Student: The target is a DUF2188 domain-containing protein from an unclassified Phenylobacterium, possibly just one domain of it: MADYALFSRGQIWTLHCSLGWVRGYSTRTDALEAMTLALKGDPSAAAARLLLQDETGLVTSPPPHAFLQPG

The starting binder is an antibody Fv, numbered sequentially along each chain: VH: EVQLVQSGAEVKKPGESLKISCKASGYSFDYYYIGWVRQMPGKGLEWMGIIYPSSSVTRYSPSFQGQVTISADKSISTAYLQWSSLKASDTAMYYCARALFYDPYYDYWGQGTLVTVSS VL: DIQMTQSPSSLSASVGDRVTITCQASQDIIIYLNWYQQKPGKAPKLLIYDADNLHTGVPSRFSGSGSGTDFTLTISSLQPEDIATYYCQQDGGSPPWTFGQGTKVEIK

This is the structural model for those sequences.
Amino acid sequence: MADYALFSRGQIWTLHCSLGWVRGYSTRTDALEAMTLALKGDPSAAAARLLLQDETGLVTSPPPHAFLQPG
Amino acid sequence: EVQLVQSGAEVKKPGESLKISCKASGYSFDYYYIGWVRQMPGKGLEWMGIIYPSSSVTRYSPSFQGQVTISADKSISTAYLQWSSLKASDTAMYYCARALFYDPYYDYWGQGTLVTVSS
Amino acid sequence: DIQMTQSPSSLSASVGDRVTITCQASQDIIIYLNWYQQKPGKAPKLLIYDADNLHTGVPSRFSGSGSGTDFTLTISSLQPEDIATYYCQQDGGSPPWTFGQGTKVEIK
């Protein structure tokens, strides 16, 4: 089971995974797409805990099913 | 208040097994790594490995892979460091520390457990 | 794996002196460099995280700077209670999150 966190660090968005990796993206959209792909490849994705910073700096914790739906 | 309380000092002989503990309190245990750090007498800090208690996933320094086992029991907020067969070279101070998985600097440390292995 | 090299290995300075300690990473770690203080017989304490953020309760005479591969810890006016060994540590990628070898600071 992996948890994910997404934060803005200057002009870069960093996606952190509790499995011990971090990746940088130039846009929040690209980081979310990468997180979504990782969730779709994870059989335990429904149990993942997400901690996501938005463009205004507000941090929320939406359920992973919000990212596992088509569209 | 955040606390990491480690088990007491150990005096062991080569070949014996040992499991030392790090009990966490004052925060949500599952959202943080617990890391283990070795300090041999008169030497610096060595990163040994981490566990994410929520998933039990562990990562080890190559120097310690296969040499120790890191584990956790979420029900009692406790992490463990374990040897199946101690060597004299395992004599050291062992610290546990916590880190957020998304910014893993070690903000709180246990008091340390001195392990002495001698014939 | 990323190796961390501190300079100097030890130093002696007078009370009130400005002290600098450097840490060099073998790879670009952006800003993901932490500094710890360890007094004799005690567990390490976090001083600075992510290159330049002062941890809660740490005196303002401590500061950090740097990015990429070169980082500096500065004590603007050395005090007697600052006698300790200082360690840098990187967390700029996947584990292992390695420490530097340490810098021992003494008072003349």

Where is the site?

Tutor: On the target's strands and adjoining loops, mainly from Met1 to Gly24, plus Arg49 and Leu51. All structures and binding outcomes here are computed, not measured. Each round is compared with the working design, the best so far.

Student: What is the verdict on VH Tyr102Leu + VH Asp103Ser?

Tutor: Predicted to be detrimental. In CDR-H3, Tyr102 lies against the target's Ala5, Phe7, His16 and Leu51, while Asp103 grazes Arg9. The variant has no reliable pose. Leucine may cover that patch poorly, but the replacements are untested separately here.

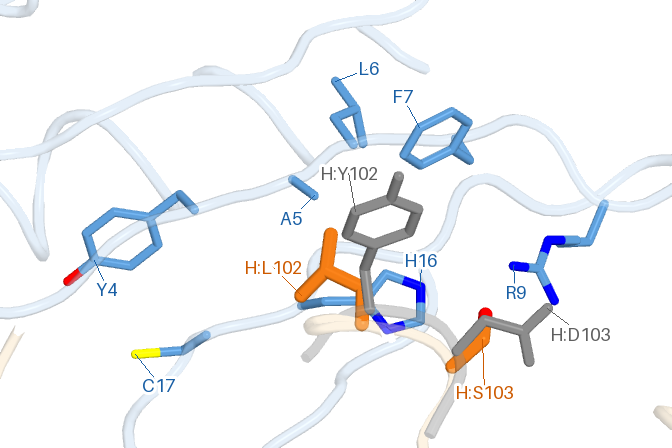
VH Tyr102Leu + VH Asp103Ser overlaid on the earlier pose near target Phe7, Arg9 and His16, with old side chains gray, new ones orange and target residues blue. Here and below, any dashes link polar atoms that lie close in one sampled model; a bond that most other predictions lack is treated as absent in the text.

Student: True or false: VH Ser55Tyr would favor binding.

Tutor: False; it is expected to disfavor it. Ser55, in CDR-H2, rests against the target's Met1. With tyrosine, no dependable pose emerges, perhaps because the ring lacks room.

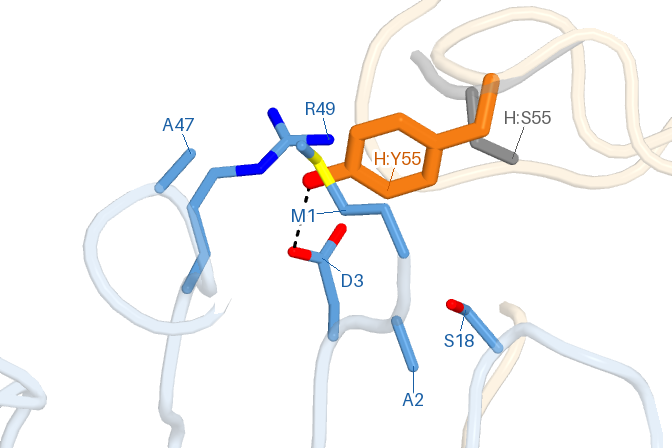
VH Ser55Tyr near target Met1, Ala2 and Asp3.

Student: Should VH Ser55Gly + VL Ser94Asp go into affinity maturation?

Tutor: Yes; predicted binding rises greatly, and this becomes the working design. Gly55 makes a backbone-to-backbone hydrogen bond with target Met1, possibly because glycine allows a closer approach. In CDR-L3, Ser94 only brushed target Gly20 and Trp21; aspartate packs against Trp21 and pairs its negative charge with Arg23. Elsewhere, VH Asp30 gains a salt bridge to Arg49, VH Tyr31 reaches Leu51, and VL Ile30 meets Ile12. Neither replacement can take sole credit.

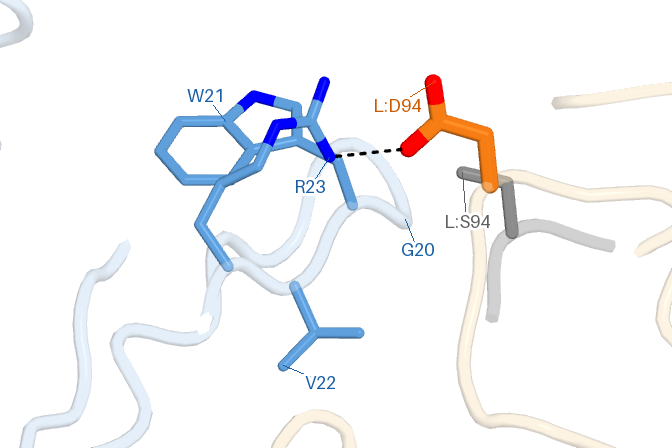
VL Ser94Asp near target Trp21 and Arg23.

Student: After VH Asp103Ser + VL Tyr32Phe, how well does it bind?

Tutor: Better, by prediction, so both are carried forward. Position 103 still only grazes target Arg9. In CDR-L1, Tyr32 touched Arg9, Thr14 and His16 and hydrogen-bonded to Thr14. Phenylalanine gives up that bond and lies against Arg9, Ile12 and Thr14. A less polar ring may suit this surface, though the serine could contribute too.

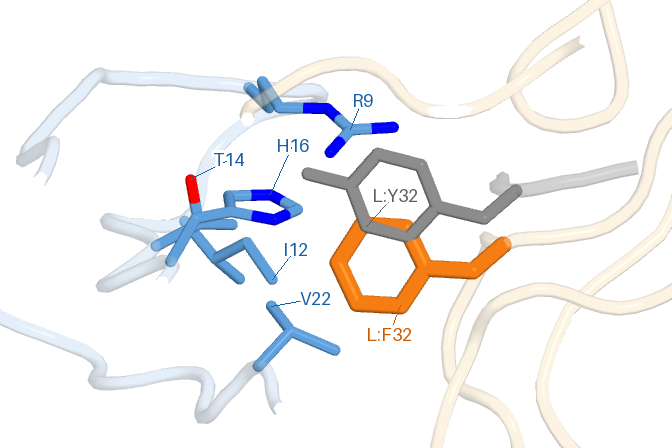
VL Tyr32Phe near target Arg9, Ile12 and Thr14.

Student: Does VH Tyr52Phe improve complementarity?

Tutor: No, modelled binding worsens sharply. Tyr52, in CDR-H2, touches target Asp3 and Ser18 and hydrogen-bonds to Asp3. Phenylalanine keeps only Ser18, and a new bond from VH Ser54 to Arg49 does not compensate. The hydroxyl apparently anchors the ring to Asp3.

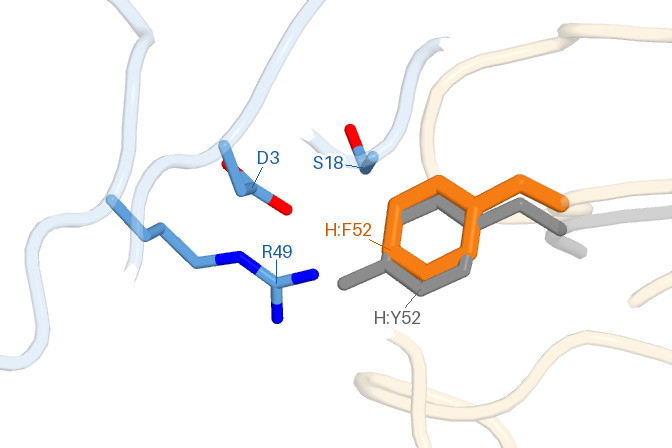
VH Tyr52Phe near target Asp3 and Ser18.

Student: Would VH Arg59Tyr + VH Phe101His hurt binding?

Tutor: Yes, it is predicted to hurt badly. Arg59, in CDR-H2, hydrogen-bonds to the backbone of target Leu19. Phe101, in CDR-H3, nestles among Asp3, Tyr4, Ala5, His16, Cys17 and Ser18. The variant cannot be placed reliably; losing arginine's bond or making the ring smaller and more polar could each be responsible.

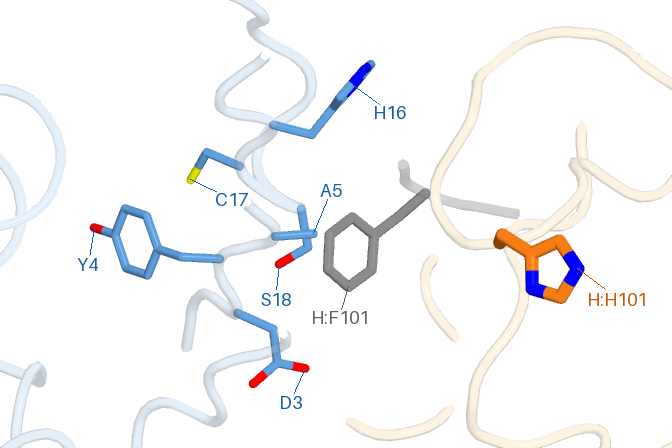
VH Phe101His overlaid on the earlier pose near target Ala5, His16 and Ser18.

Student: And the verdict on VH Asp30His + VH Phe101Leu?

Tutor: Strongly detrimental in the prediction, with no trustworthy pose. Histidine removes the CDR-H1 negative charge that pairs with target Arg49, and leucine removes the ring beside His16. Either might matter.

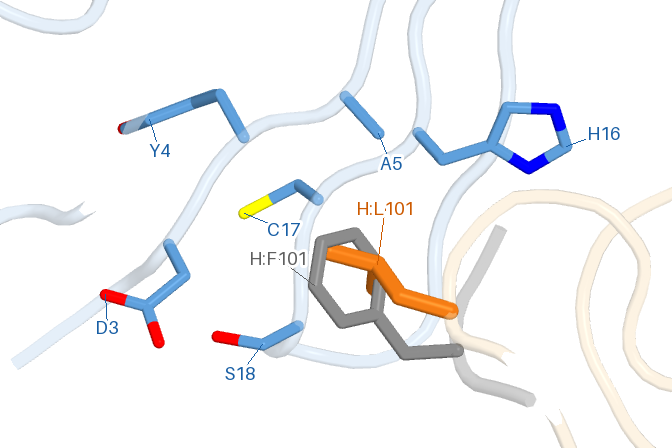
VH Phe101Leu near target Tyr4, Ala5 and His16.

Student: True or false: VH Val57Ile + VH Phe101Leu would favor binding.

Tutor: False; computed binding falls steeply. In CDR-H2, isoleucine adds target Ser18 to valine's contact with Leu19. Leu101 keeps phenylalanine's neighbors and adds a backbone hydrogen bond to His16. VH Tyr33 swaps a bond to Gly20's backbone for one to Cys17's, and VL Asp91 pairs with Arg9. However, the VH Asp30 bridge to Arg49 and the VH Tyr31 contact with Leu51 disappear. These mixed changes don't readily explain so large a drop.

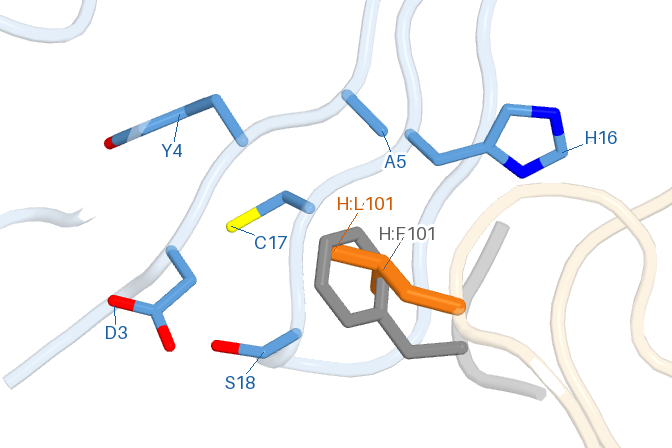
VH Phe101Leu near target His16, Cys17 and Ser18.

Student: Should VH Phe101Val go into affinity maturation?

Tutor: No; it seems to undermine predicted binding severely, leaving no credible pose. This replacement stands alone, so position 101 itself matters. Valine is hydrophobic too, but probably cannot span the target's Asp3–Ala5 and His16–Ser18 stretches as the broad ring does.

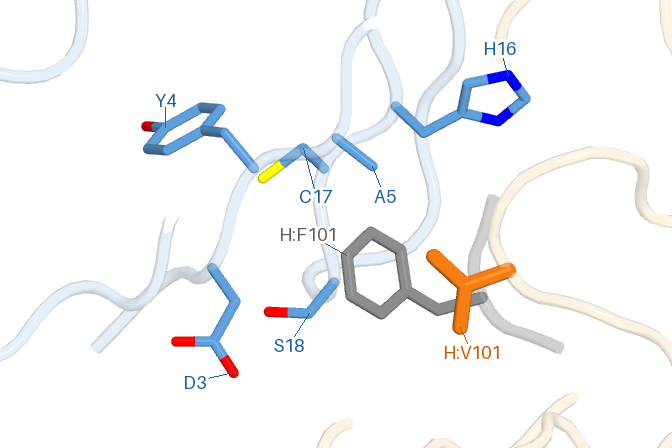
VH Phe101Val near target Asp3, Ala5 and His16.

Student: How well does it bind after VH Ser54Ala + VL Trp97Met?

Tutor: Less well, the prediction says. Position 54, in CDR-H2, goes from grazing target Arg49 to grazing Met1. In CDR-L3, tryptophan lay against Gly20, whereas methionine finds no steady partner. VH Ser103 gains a bond to Arg9, but VH Asp30, Tyr31 and Gly55 lose their holds on Arg49, Leu51 and Met1, respectively. The binder may have shifted, through either replacement.

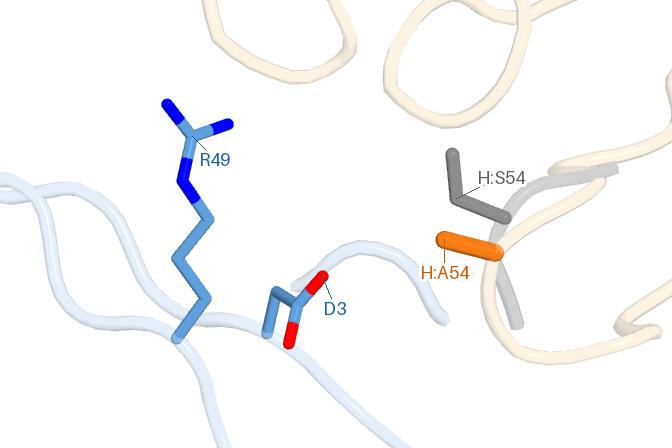
VH Ser54Ala near target Asp3 and Arg49.

Student: Does VH Phe101Glu + VL Phe32Met improve complementarity?

Tutor: No, expected binding is much worse, and the pose is uncertain. Glutamate would bring a negative charge close to target Asp3, while methionine removes the ring lying on Arg9, Ile12 and Thr14. Their effects can't be separated.

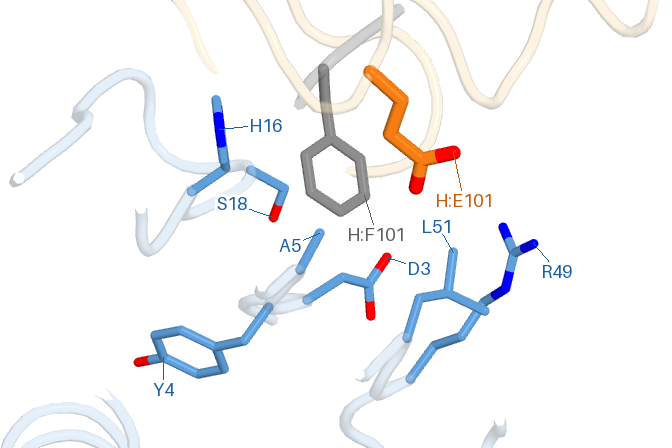
VH Phe101Glu near target Asp3, Ala5 and His16.

Student: Would VL Gly93Leu hurt binding?

Tutor: No, it is predicted to help, and it joins the working design. Gly93, in CDR-L3, hardly reached target Gly20 and Val22. Leu93 forms backbone hydrogen bonds with Val22 and Arg23. VH Tyr33 also gains a bond to Cys17's backbone, while VL Phe32 leaves Arg9. Since leucine's new contacts use its main chain, it may act by steadying the loop.

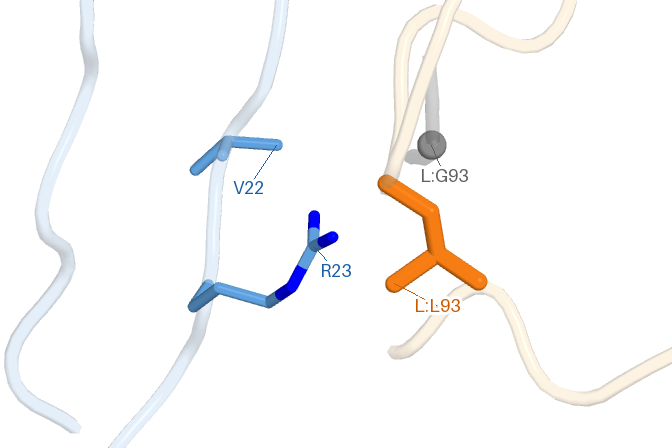
VL Gly93Leu near target Val22 and Arg23.

Student: What is the verdict on VH Tyr31Gly + VL Asp94Glu?

Tutor: Detrimental, as modelled. Glutamate keeps the salt bridge with target Arg23 and adds packing against Trp21. In CDR-H1, glycine abandons tyrosine's contacts with Arg49 and Leu51, and the neighboring Asp30 loses its bridge to Arg49. That points toward the missing ring, without isolating it.

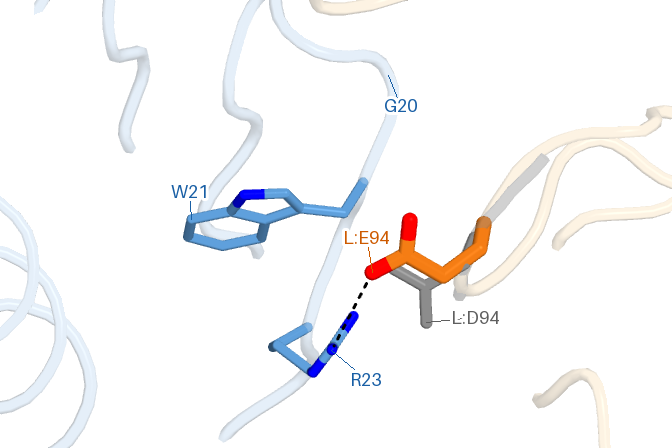
VL Asp94Glu near target Trp21 and Arg23.

Student: True or false: VH Phe101Glu + VL Asp91Thr would favor binding.

Tutor: False; predicted binding is far weaker, with no convincing pose. Asp91, in CDR-L3, only skimmed target Val22. Replacing the well-packed Phe101 with a charge is the likelier cause, though threonine is not cleared.

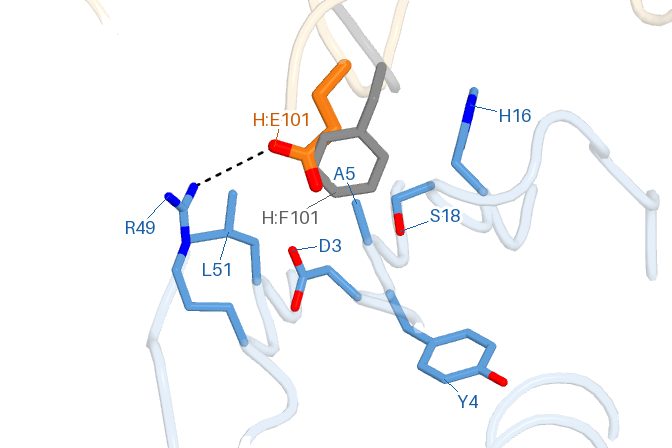
VH Phe101Glu near target Asp3, His16 and Ser18.

Student: Should VL Phe32Glu go into affinity maturation?

Tutor: No; it is predicted to weaken binding greatly. Glutamate forms a salt bridge with target Arg9 but loses phenylalanine's packing against Thr14 and Val22. An exposed charge pair apparently cannot repay the lost nonpolar contact.

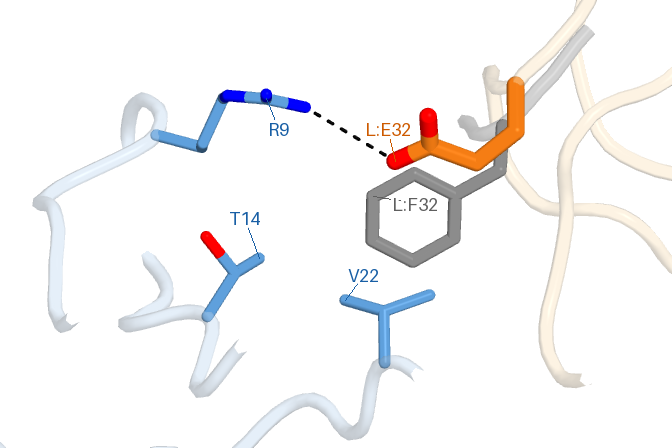
VL Phe32Glu near target Arg9, Thr14 and Val22.

Student: Which design is best overall?

Tutor: The one carrying VH Ser55Gly + VH Asp103Ser + VL Tyr32Phe + VL Gly93Leu + VL Ser94Asp. It has a confidently modelled interface and is predicted to bind far better than the start: VH: EVQLVQSGAEVKKPGESLKISCKASGYSFDYYYIGWVRQMPGKGLEWMGIIYPSGSVTRYSPSFQGQVTISADKSISTAYLQWSSLKASDTAMYYCARALFYSPYYDYWGQGTLVTVSS VL: DIQMTQSPSSLSASVGDRVTITCQASQDIIIFLNWYQQKPGKAPKLLIYDADNLHTGVPSRFSGSGSGTDFTLTISSLQPEDIATYYCQQDGLDPPWTFGQGTKVEIK

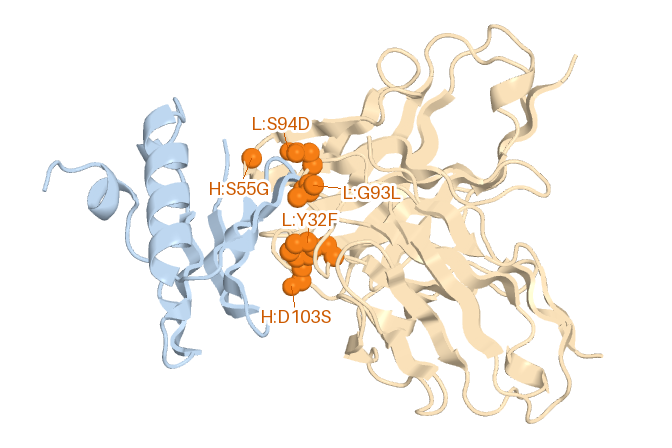
The final complex, with the target pale blue, the binder pale orange and side chains that differ from the start as orange spheres.

Student: So what does this target want from a binder?

Tutor: The predictions most clearly favor three rings: VH Phe101 between target Ala5 and His16, VH Tyr52 with its hydroxyl on Asp3, and VL Phe32 over Thr14 and Val22. VL Leu93 helps, apparently by bonding to the strand at Val22 and Arg23.

With less direct evidence, they favor keeping aromatic VH Tyr31, VH Tyr102 and VL Trp97, a tiny residue at VH 55, and backbone-binding VH Tyr33 and Arg59. Acids at VH 30, VL 50 and VL 94 meet the target's Arg49, Arg9 and Arg23, respectively.

They disfavor bulk at VH 55, smaller or charged side chains at VH 101, and trading a well-packed ring for a salt bridge.